# Substitutions in a nanobody against a Vibrio DUF1330 domain-containing protein

Target, the DUF1330 domain-containing protein from Vibrio: MTTTYLYIQFKIEDKDAFREYAQRVPETMKIYGGKMIAFNKSPIALHGELSSEACVLQEWPSVNAAKQWQDSPEYAPLKKLRDEKAMSKVKIIPIPAMQ

Starting nanobody, numbered sequentially along the chain: QVQLVESGGGPVEAGGSLRLSCAASGRDARYYNLAWFRQAPGKEREFLSVLFPSDGSTSIADSVKGRFTMSRDPAKITVYLQMNGLKPEDTAVYYCAALPPYVDEDDDLLELAKDWGQGTQVTVSS

Structure prediction before any mutation:
């Protein structure tokens, strides 16, 4: 098992729904060993052109742990809130830690 | 859950300076942005400043702009409030609070605060 980072990009669609989501999601991640480690609401490029939405970096003990969380009953109501109200254009990119 | 401990308050003469500290600890302490508020006797709690780790910028309330400066120690989860030119109306309990990292200066920051410290008393005499 290799520590895996999830790099996540998204557009915030509903500010109040996003706040509810963001307040509740860390506890659901904790159950599966995940944690939030970085957030940038409006990233800007140090080089090149980037039209970027908000982004998050999460840390997981493995990609499987992250998948278990995403499919978990604890996350399910937040996943619904995410997709139906809070966000759009969600992209989730796993990046394994270098050894 | 974030535990917050303020220190550095006390009595000070008008025109003087104080430096407050807030140390954060707990599992998710690095996730939250730390902010300063104060509550004067008989008044509602008032936002003073927040530091945004993404670019190191700060937002400072107009009432204290030019006199108060916020900073942090990046090696520790600790923020500071440097208060200069203190006036009797600055007398208050000063609080550190944990804000979600997605907040900005247009939000109602008092409403969004998750965890609070115990507060430290600042008393400015004439």
């Amino acid at each position: 098992m290799t520590t895996t980072y999830l790099y996540i990009q998204f557009k915030i669609e509903d500010k109040d729904a996003f706040r509810e989501y963001a307040q509740r999601v860390p506890e659901t991640m904790k159950i599966y060993g995940g944690k939030m480690i970085a957030f940038n609401k409006s990233p800007i490029a140090l080089h090149g052109e980037l039209s970027s939405e908000a982004c998050v970096l999460q840390e997981w003990p493995s990609v499987n742990a992250a998948k278990q969380w995403q499919d978990s009953p604890e996350y399910a109501p937040l996943k619904k809130l995410r997709d139906e109200k809070a966000m759009s254009k969600v992209k989730i990119i796993p990046i394994p830690a270098m050894q | 859950q974030v535990q917050l401990v303020e220190s550095g308050g006390g009595p000070v003469e008008a025109g003087g300076s104080l430096r407050l500290s807030c140390a954060a600890s707990g599992r998710d302490a690095r996730y939250y942005n730390l902010a300063w508020f104060r509550q004067a006797p008989g008044k509602e709690r008032e936002f003073l400043s927040v530091l945004f780790p993404s670019d190191g910028s700060t937002s400072i309330a107009d009432s204290v702009k030019g006199r108060f400066t916020m900073s942090r120690d990046p090696a520790k989860i600790t923020v500071y409030l440097q208060m200069n030119g203190l006036k009797p109306e600055d007398t208050a309990v000063y609080y550190c609070a944990a804000l979600p990292p997605y907040v900005d200066e247009d939000d109602d920051l008092l409403e969004l605060a998750k965890d609070w410290g115990q507060g430290t008393q600042v008393t400015v005499s004439s």

All structures and binding effects described here are computed predictions, and none was measured experimentally.

Trial 1. The variant carrying D104Y in the binder's CDR3 had a predicted affinity about equal to that of the baseline (the best design so far, here the starting nanobody). The substitution exchanged a negative charge for an aromatic ring. Neither design could be placed reliably on the target, so no contacts could be compared, and D104 was retained.

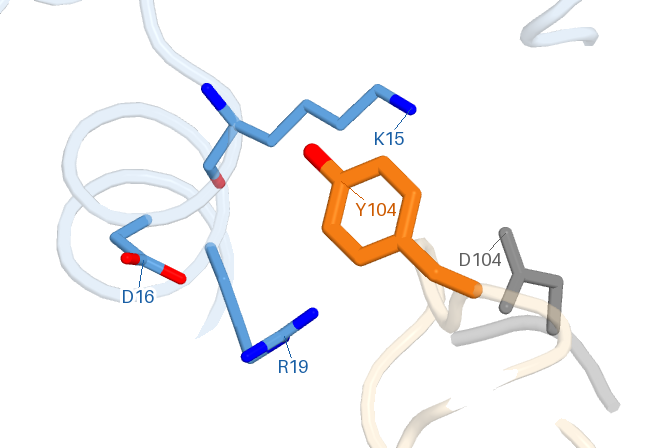
Superimposed close-up of D104Y near target K15, D16 and R19, with the old side chain in gray, the new one in orange and target residues in blue. Only one of the repeated predictions is pictured each time, with dashes for its possible hydrogen bonds; only those that persist from model to model count as bonds in the text.

Trial 2. With Y102F and D107Y, both in CDR3, the binder's predicted hold on the target loosened. The pair removed a hydroxyl at one position and replaced an acid with a bulky ring at the other. The binding mode remained undefined, leaving the loss without a structural explanation, and the pair was discarded.

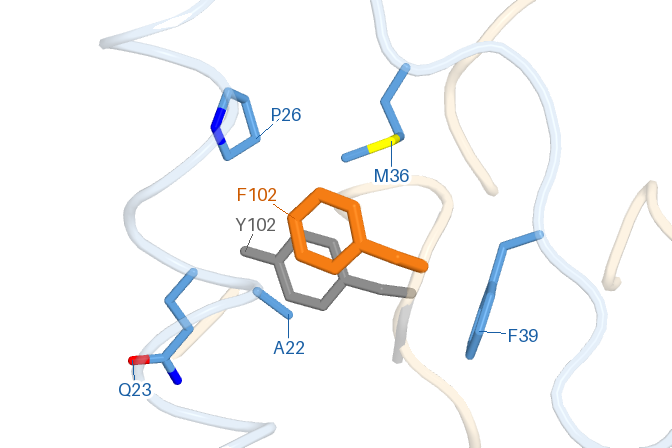
Superimposed close-up of Y102F near target A22, Q23, P26, M36 and F39.

Trial 3. In the Y102Q variant, the modelled interaction with the target was weakened. Glutamine is polar and flexible and lacks tyrosine's broad, flat face. That face may have mattered, but neither design offered dependable contacts to confirm it. Y102 was kept.

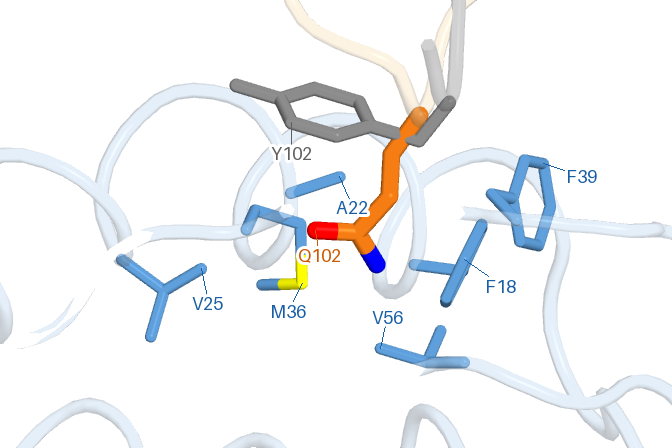
Superimposed close-up of Y102Q near target F18, A22, M36, F39 and V56.

Trial 4. Following Y102F alone, the target was predicted to be bound about as well as by the baseline. The binder still had no settled position. Because removing the hydroxyl made little difference, the loss in trial 2 probably came from D107Y or from the combination. The baseline was unchanged.

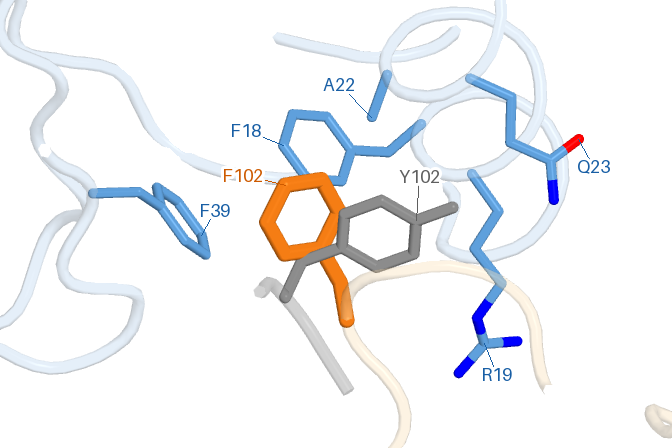
Close-up of Y102F near target F18, R19, A22, Q23 and F39.

Trial 5. The variant carrying R27F in CDR1 showed increased predicted affinity. A well-defined complex appeared for the first time, with the binder's F27 resting against P26 and K30 on a target helix. A phenyl ring suits the nonpolar surfaces of proline and the lysine stalk, whereas arginine may have been repelled by K30. R27F was carried into the new baseline.

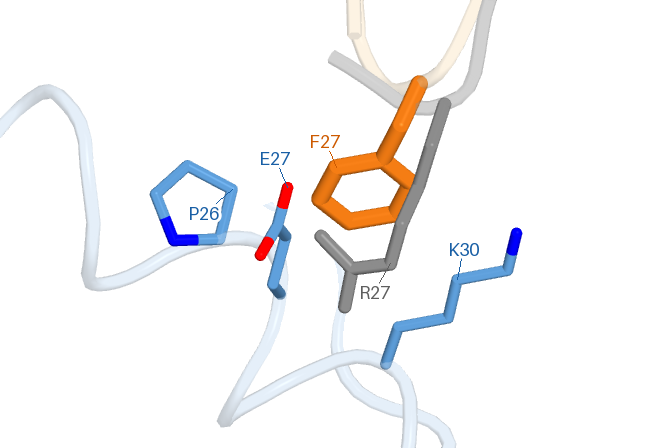
Superimposed close-up of R27F near target P26, E27 and K30.

Trial 6. With Y31F in CDR1 and Y102A and D107S in CDR3, the predicted hold loosened sharply. In the baseline, Y31 hydrogen-bonded to the backbone of target A22 and lay against A22, P26 and M36. The binder's Y102 contacted target I12, K15, F18, F39 and K41, and its backbone hydrogen-bonded to R19. Its D107 formed salt bridges with target K15 and R19. The variant gave up a hydrogen-bond donor, a large ring and a charge together, and it no longer docked reliably. No single substitution could be blamed, and none was kept.

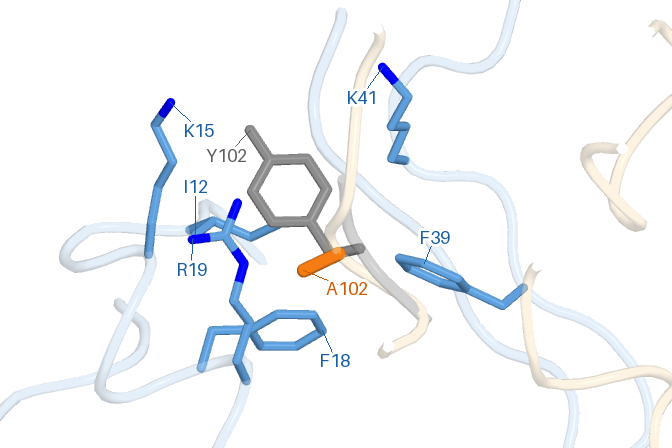
Superimposed close-up of Y102A near target I12, K15, F18, R19, F39 and K41.

Trial 7. In the P100M variant, altered in CDR3, the modelled interaction was greatly weakened. P100 had sat against R19 and Q23 on the target helix, and with methionine the complex became uncertain. Proline restricts the backbone, so it may have held CDR3 in a shape that a flexible residue could not maintain. P100 stayed.

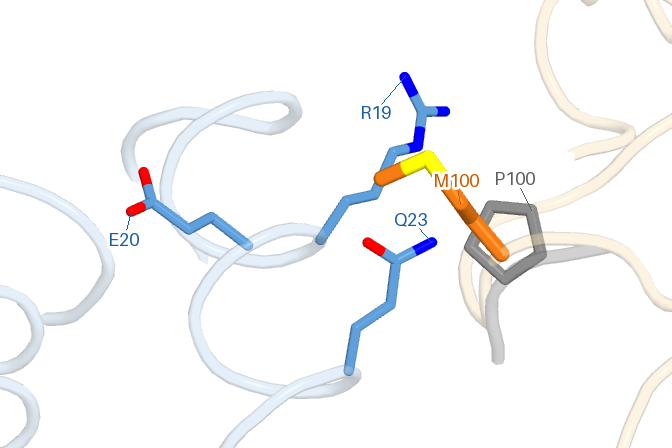
Superimposed close-up of P100M near target R19, E20 and Q23.

Trial 8. Following Y31T and Y102D, the target was predicted to be bound about as well as by the baseline. The smaller T31 kept contact with target M36 but lost P26 and A22, including the hydrogen bond. D102 no longer lay against target I12 or K15, yet it touched F18, R19 and F39, formed a salt bridge with R19 and hydrogen-bonded through its backbone to K41. Elsewhere, binder D28 settled against target P26, and binder D104 gained a salt bridge with target K41. Charge pairing apparently offset the lost aromatic packing. The baseline was retained.

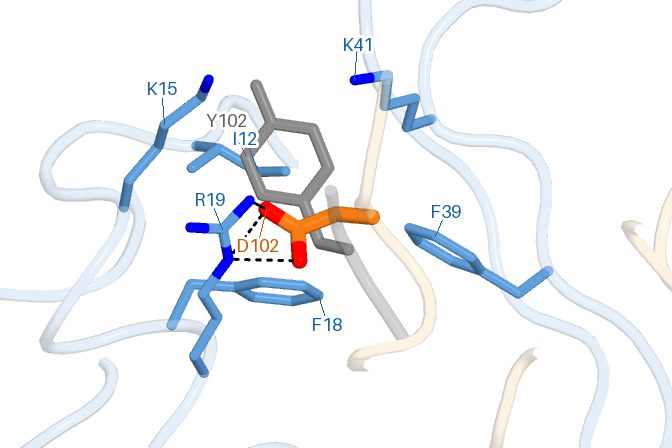
Close-up of Y102D near target I12, K15, F18, R19, F39 and K41.

Trial 9. The variant carrying Y31D and Y32M in CDR1 showed greatly decreased predicted affinity. No dependable arrangement of the complex remained. Y32 had only grazed target Q23, whereas Y31 had covered the largely nonpolar patch of target A22, P26 and M36. A charge on that patch was plausibly more costly than the neutral threonine of trial 8, although a contribution from Y32M could not be excluded. Both were dropped.

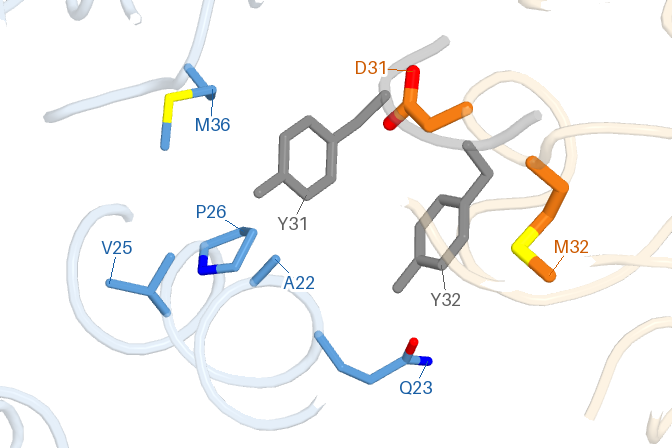
Close-up of Y31D and Y32M near target A22, Q23, P26 and M36.

Trial 10. With L112D in CDR3, the predicted hold loosened. L112 had leaned on target R19, and although aspartate could in principle pair with arginine, the variant had no clear binding mode. R19 was already paired with binder D107, so nonpolar cover from leucine may have been more useful than another acid. L112 was kept.

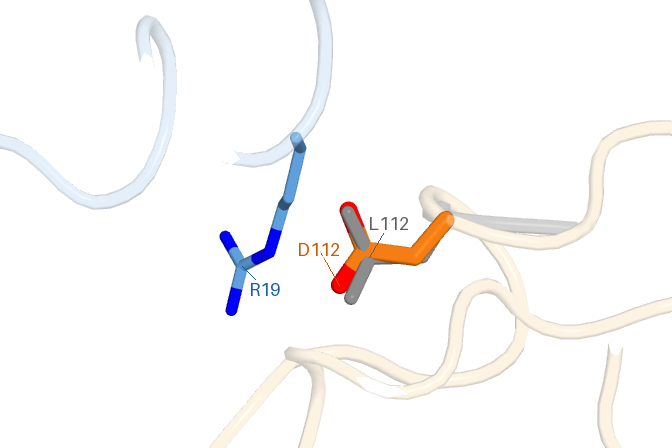
Superimposed close-up of L112D near target R19.

Trial 11. In the variant combining F27R in CDR1 with K114D in CDR3, the modelled interaction was weakened. The reversion removed the ring that had rested on target P26 and K30, and K114D reversed the charge of a residue that only brushed target Q23. The binder's placement became uncertain again. In light of trial 5, the reversion could account for this, leaving the effect of K114D unknown. The baseline stood.

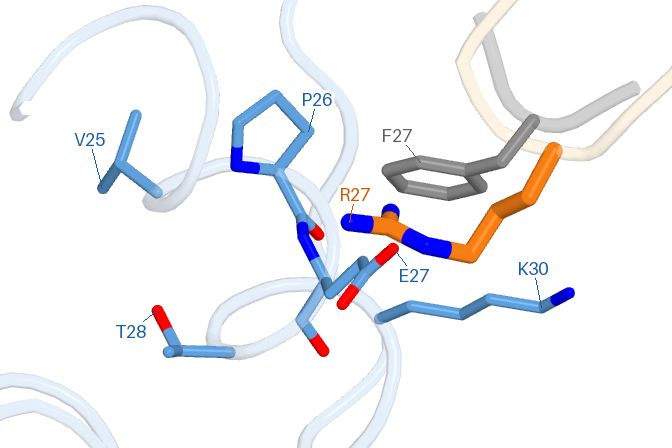
Superimposed close-up of F27R near target P26, E27 and K30.

Trial 12. Following Y32K in CDR1, S54T in CDR2 and Y102L in CDR3, the target was predicted to be bound less well than by the baseline. Y32 and S54 had made only marginal contact, with target Q23 and F39 respectively. Y102 had been much more involved, and leucine offered neither its flat ring nor the charge of aspartate. Y102L was thus a plausible cause, but it was not tested alone, and the variant's contacts were unresolved. The set was discarded.

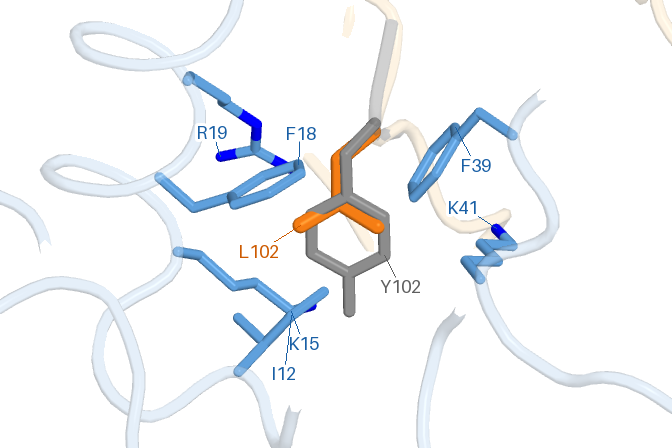
Close-up of Y102L near target I12, K15, F18, R19, F39 and K41.

Trial 13. The variant carrying Y102H alone showed greatly decreased predicted affinity. The model could no longer place the binder with confidence. Histidine's smaller, more polar ring probably covered target I12, F18 and F39 less well than tyrosine, and it had no negative charge with which to compensate at R19. Y102 was retained.

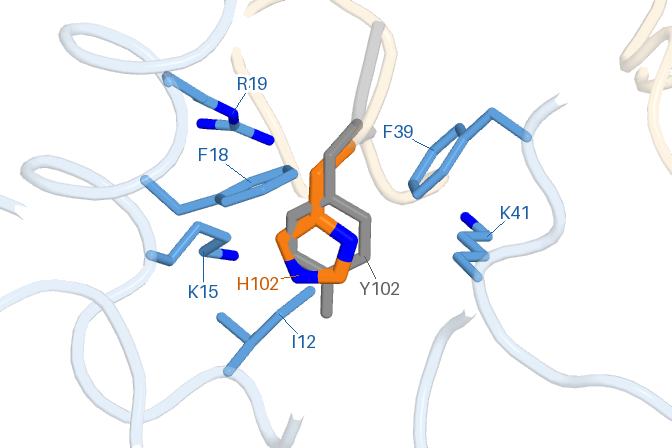
Close-up of Y102H near target I12, K15, F18, R19, F39 and K41.

Trial 14. With V103E and L112Y in CDR3, the predicted hold loosened sharply. V103 had lightly touched target R19 and K41, and L112 had lain against R19. Despite the added acid near these basic residues, no well-defined complex formed. Tyrosine may have crowded R19, or glutamate may have disturbed the loop, but the contacts did not settle the question. Neither was adopted.

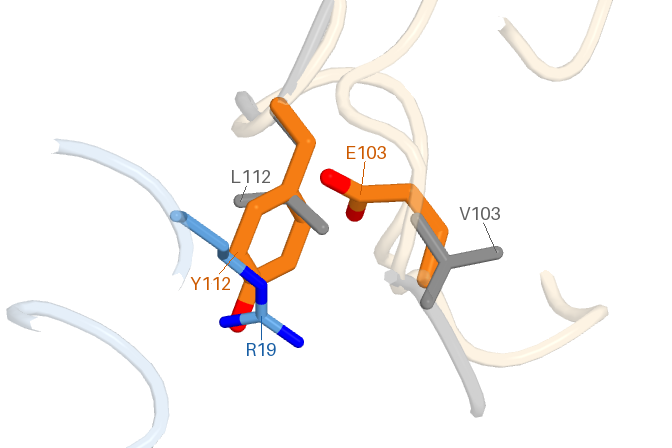
Superimposed close-up of V103E and L112Y near target R19.

Trial 15. In the Y102K variant, the modelled interaction was greatly weakened. Lysine removed the ring and brought a positive charge to a site bordered by target K15, R19 and K41, and the binder lost its defined position. Repulsion was a likely contributor, since aspartate had been tolerated there in trial 8. The baseline was kept.

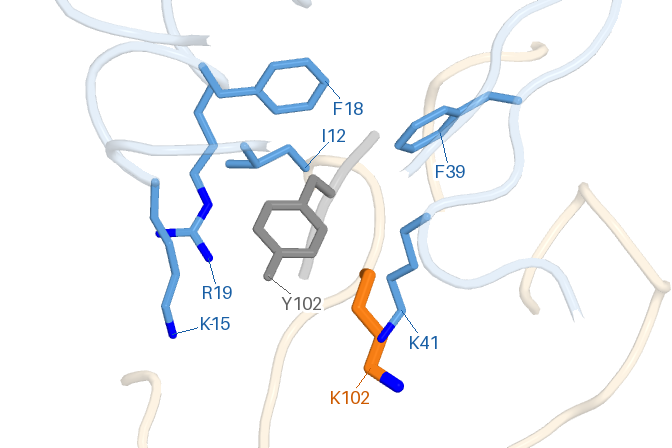
Superimposed close-up of Y102K near target I12, K15, F18, R19, F39 and K41.

Trial 16. Following S54K in CDR2 with Y102K and D104E in CDR3, the target was predicted to be bound far less well than by the baseline. D104 had formed a salt bridge with target K15, and glutamate preserved its charge on a longer side chain, while S54 had been peripheral. The complex was again unresolved. Y102K alone had caused a large loss, so the trial showed only that the other substitutions did not rescue it. All were dropped.

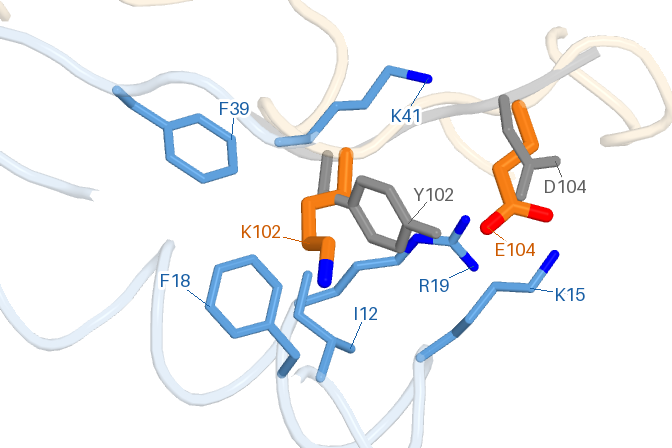
Superimposed close-up of Y102K and D104E near target K15, F18, R19, F39 and K41.

Trial 17. The variant carrying D28H and Y31W in CDR1 showed increased predicted affinity. Whereas D28 had only skimmed target P26, H28 lay against P26 and M36 and hydrogen-bonded to the M36 backbone. W31 kept the hydrogen bond to the target A22 backbone and the contacts with A22 and M36, while trading P26 for F39. Binder D104 also gained a salt bridge with target K41. Both new side chains can donate a hydrogen bond while covering nonpolar surface, which probably suited this junction of helix and strand. Their separate effects were not resolved, and the pair entered the baseline.

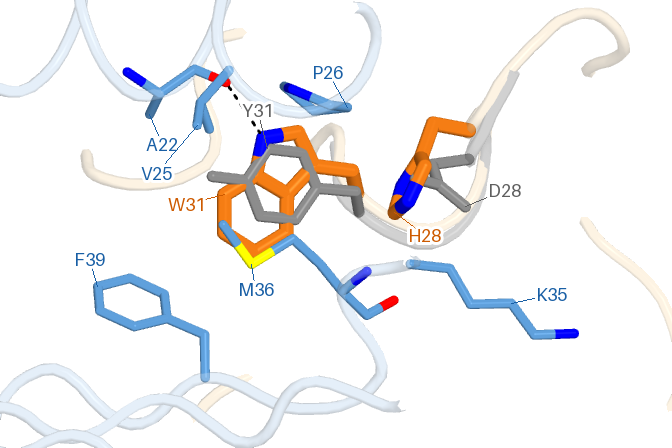
Close-up of D28H and Y31W near target A22, P26, K35, M36 and F39.

Trial 18. With H28N and N33T in CDR1 and P53T in CDR2, the predicted hold tightened markedly. N28 preserved histidine's contacts, including the hydrogen bond to the target M36 backbone, and also touched K35. Positions 33 and 53 made no persistent target contact before or after. Nearby, binder F27 left target E27 and met K35, W31 reached target V56, and Y32 gained a hydrogen bond to the backbone of target Q23. CDR1 appeared to seat more closely, perhaps through the compact asparagine or through indirect effects of the threonines on loop shape. No substitution could be credited alone, and all three joined the baseline.

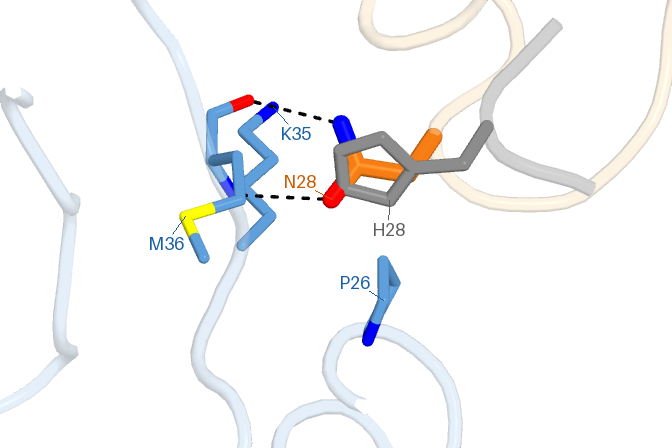
Close-up of H28N near target P26, K35 and M36.

Trial 19. In the variant combining P100I and K114I in CDR3, the modelled interaction was greatly weakened. P100 had contacted target R19, and K114 now rested on target Q23. With isoleucine at both positions, the binder could not be positioned reliably. The result agreed with the structural role inferred for proline in trial 7, although K114I may also have contributed. Neither was kept.

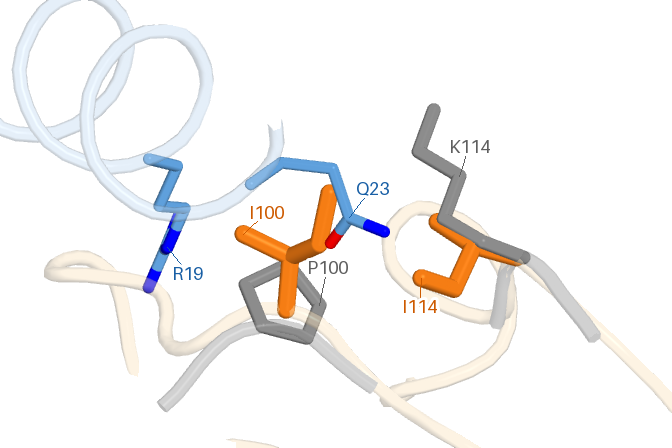
Superimposed close-up of P100I and K114I near target R19 and Q23.

The best design overall was that of trial 18, carrying R27F, D28N, Y31W, N33T and P53T. It had a confidently modelled interface and was predicted to bind far better than the starting nanobody.

Final sequence: QVQLVESGGGPVEAGGSLRLSCAASGFNARWYTLAWFRQAPGKEREFLSVLFTSDGSTSIADSVKGRFTMSRDPAKITVYLQMNGLKPEDTAVYYCAALPPYVDEDDDLLELAKDWGQGTQVTVSS

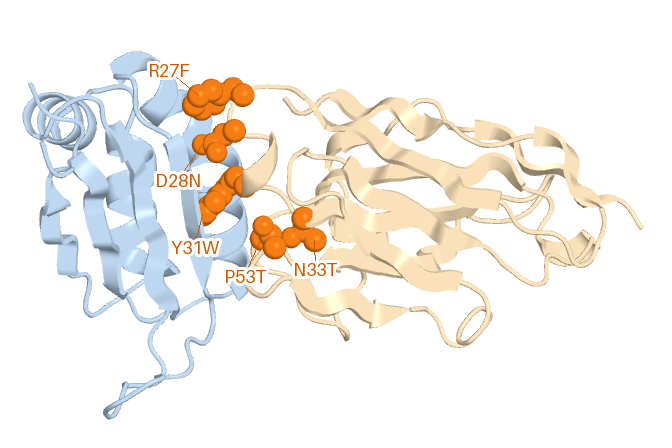
The whole final complex, with the target in pale blue, the binder in pale orange and side chains that differ from the start as orange spheres.

The predictions favored a binder that engaged two adjoining regions of the target. The first, running from target A22, P26 and K30 to K35, M36, F39 and V56, suited aromatic and neutral hydrogen-bonding side chains in CDR1. The preferred residues were phenylalanine at binder position 27, a compact donor such as asparagine at 28, and tryptophan at 31, with tyrosine at 32. N28, W31 and Y32 bonded to the target backbone at M36, A22 and Q23, respectively. The threonines at 33 and 53 accompanied a large predicted gain, but their own value remained unknown.

The second region, where target K15, R19 and K41 bordered I12, F18 and F39, suited the original CDR3. There the predictions favored proline at binder position 100, tyrosine at 102, and aspartates at 104 and 107 to pair with the basic residues. Binder L112 covered target R19, P101 lay on target A22 and F39, the V103 backbone bonded to target K41, and K114 rested on target Q23. Aspartate at 102 was tolerated alongside Y31T but brought no predicted gain.

The predictions argued against arginine at binder position 27, replacing P100, aspartate at 112, and lysine, histidine or glutamine at 102. On weaker evidence from combined substitutions, they also argued against an acid at 31 and against removing the charge at 107.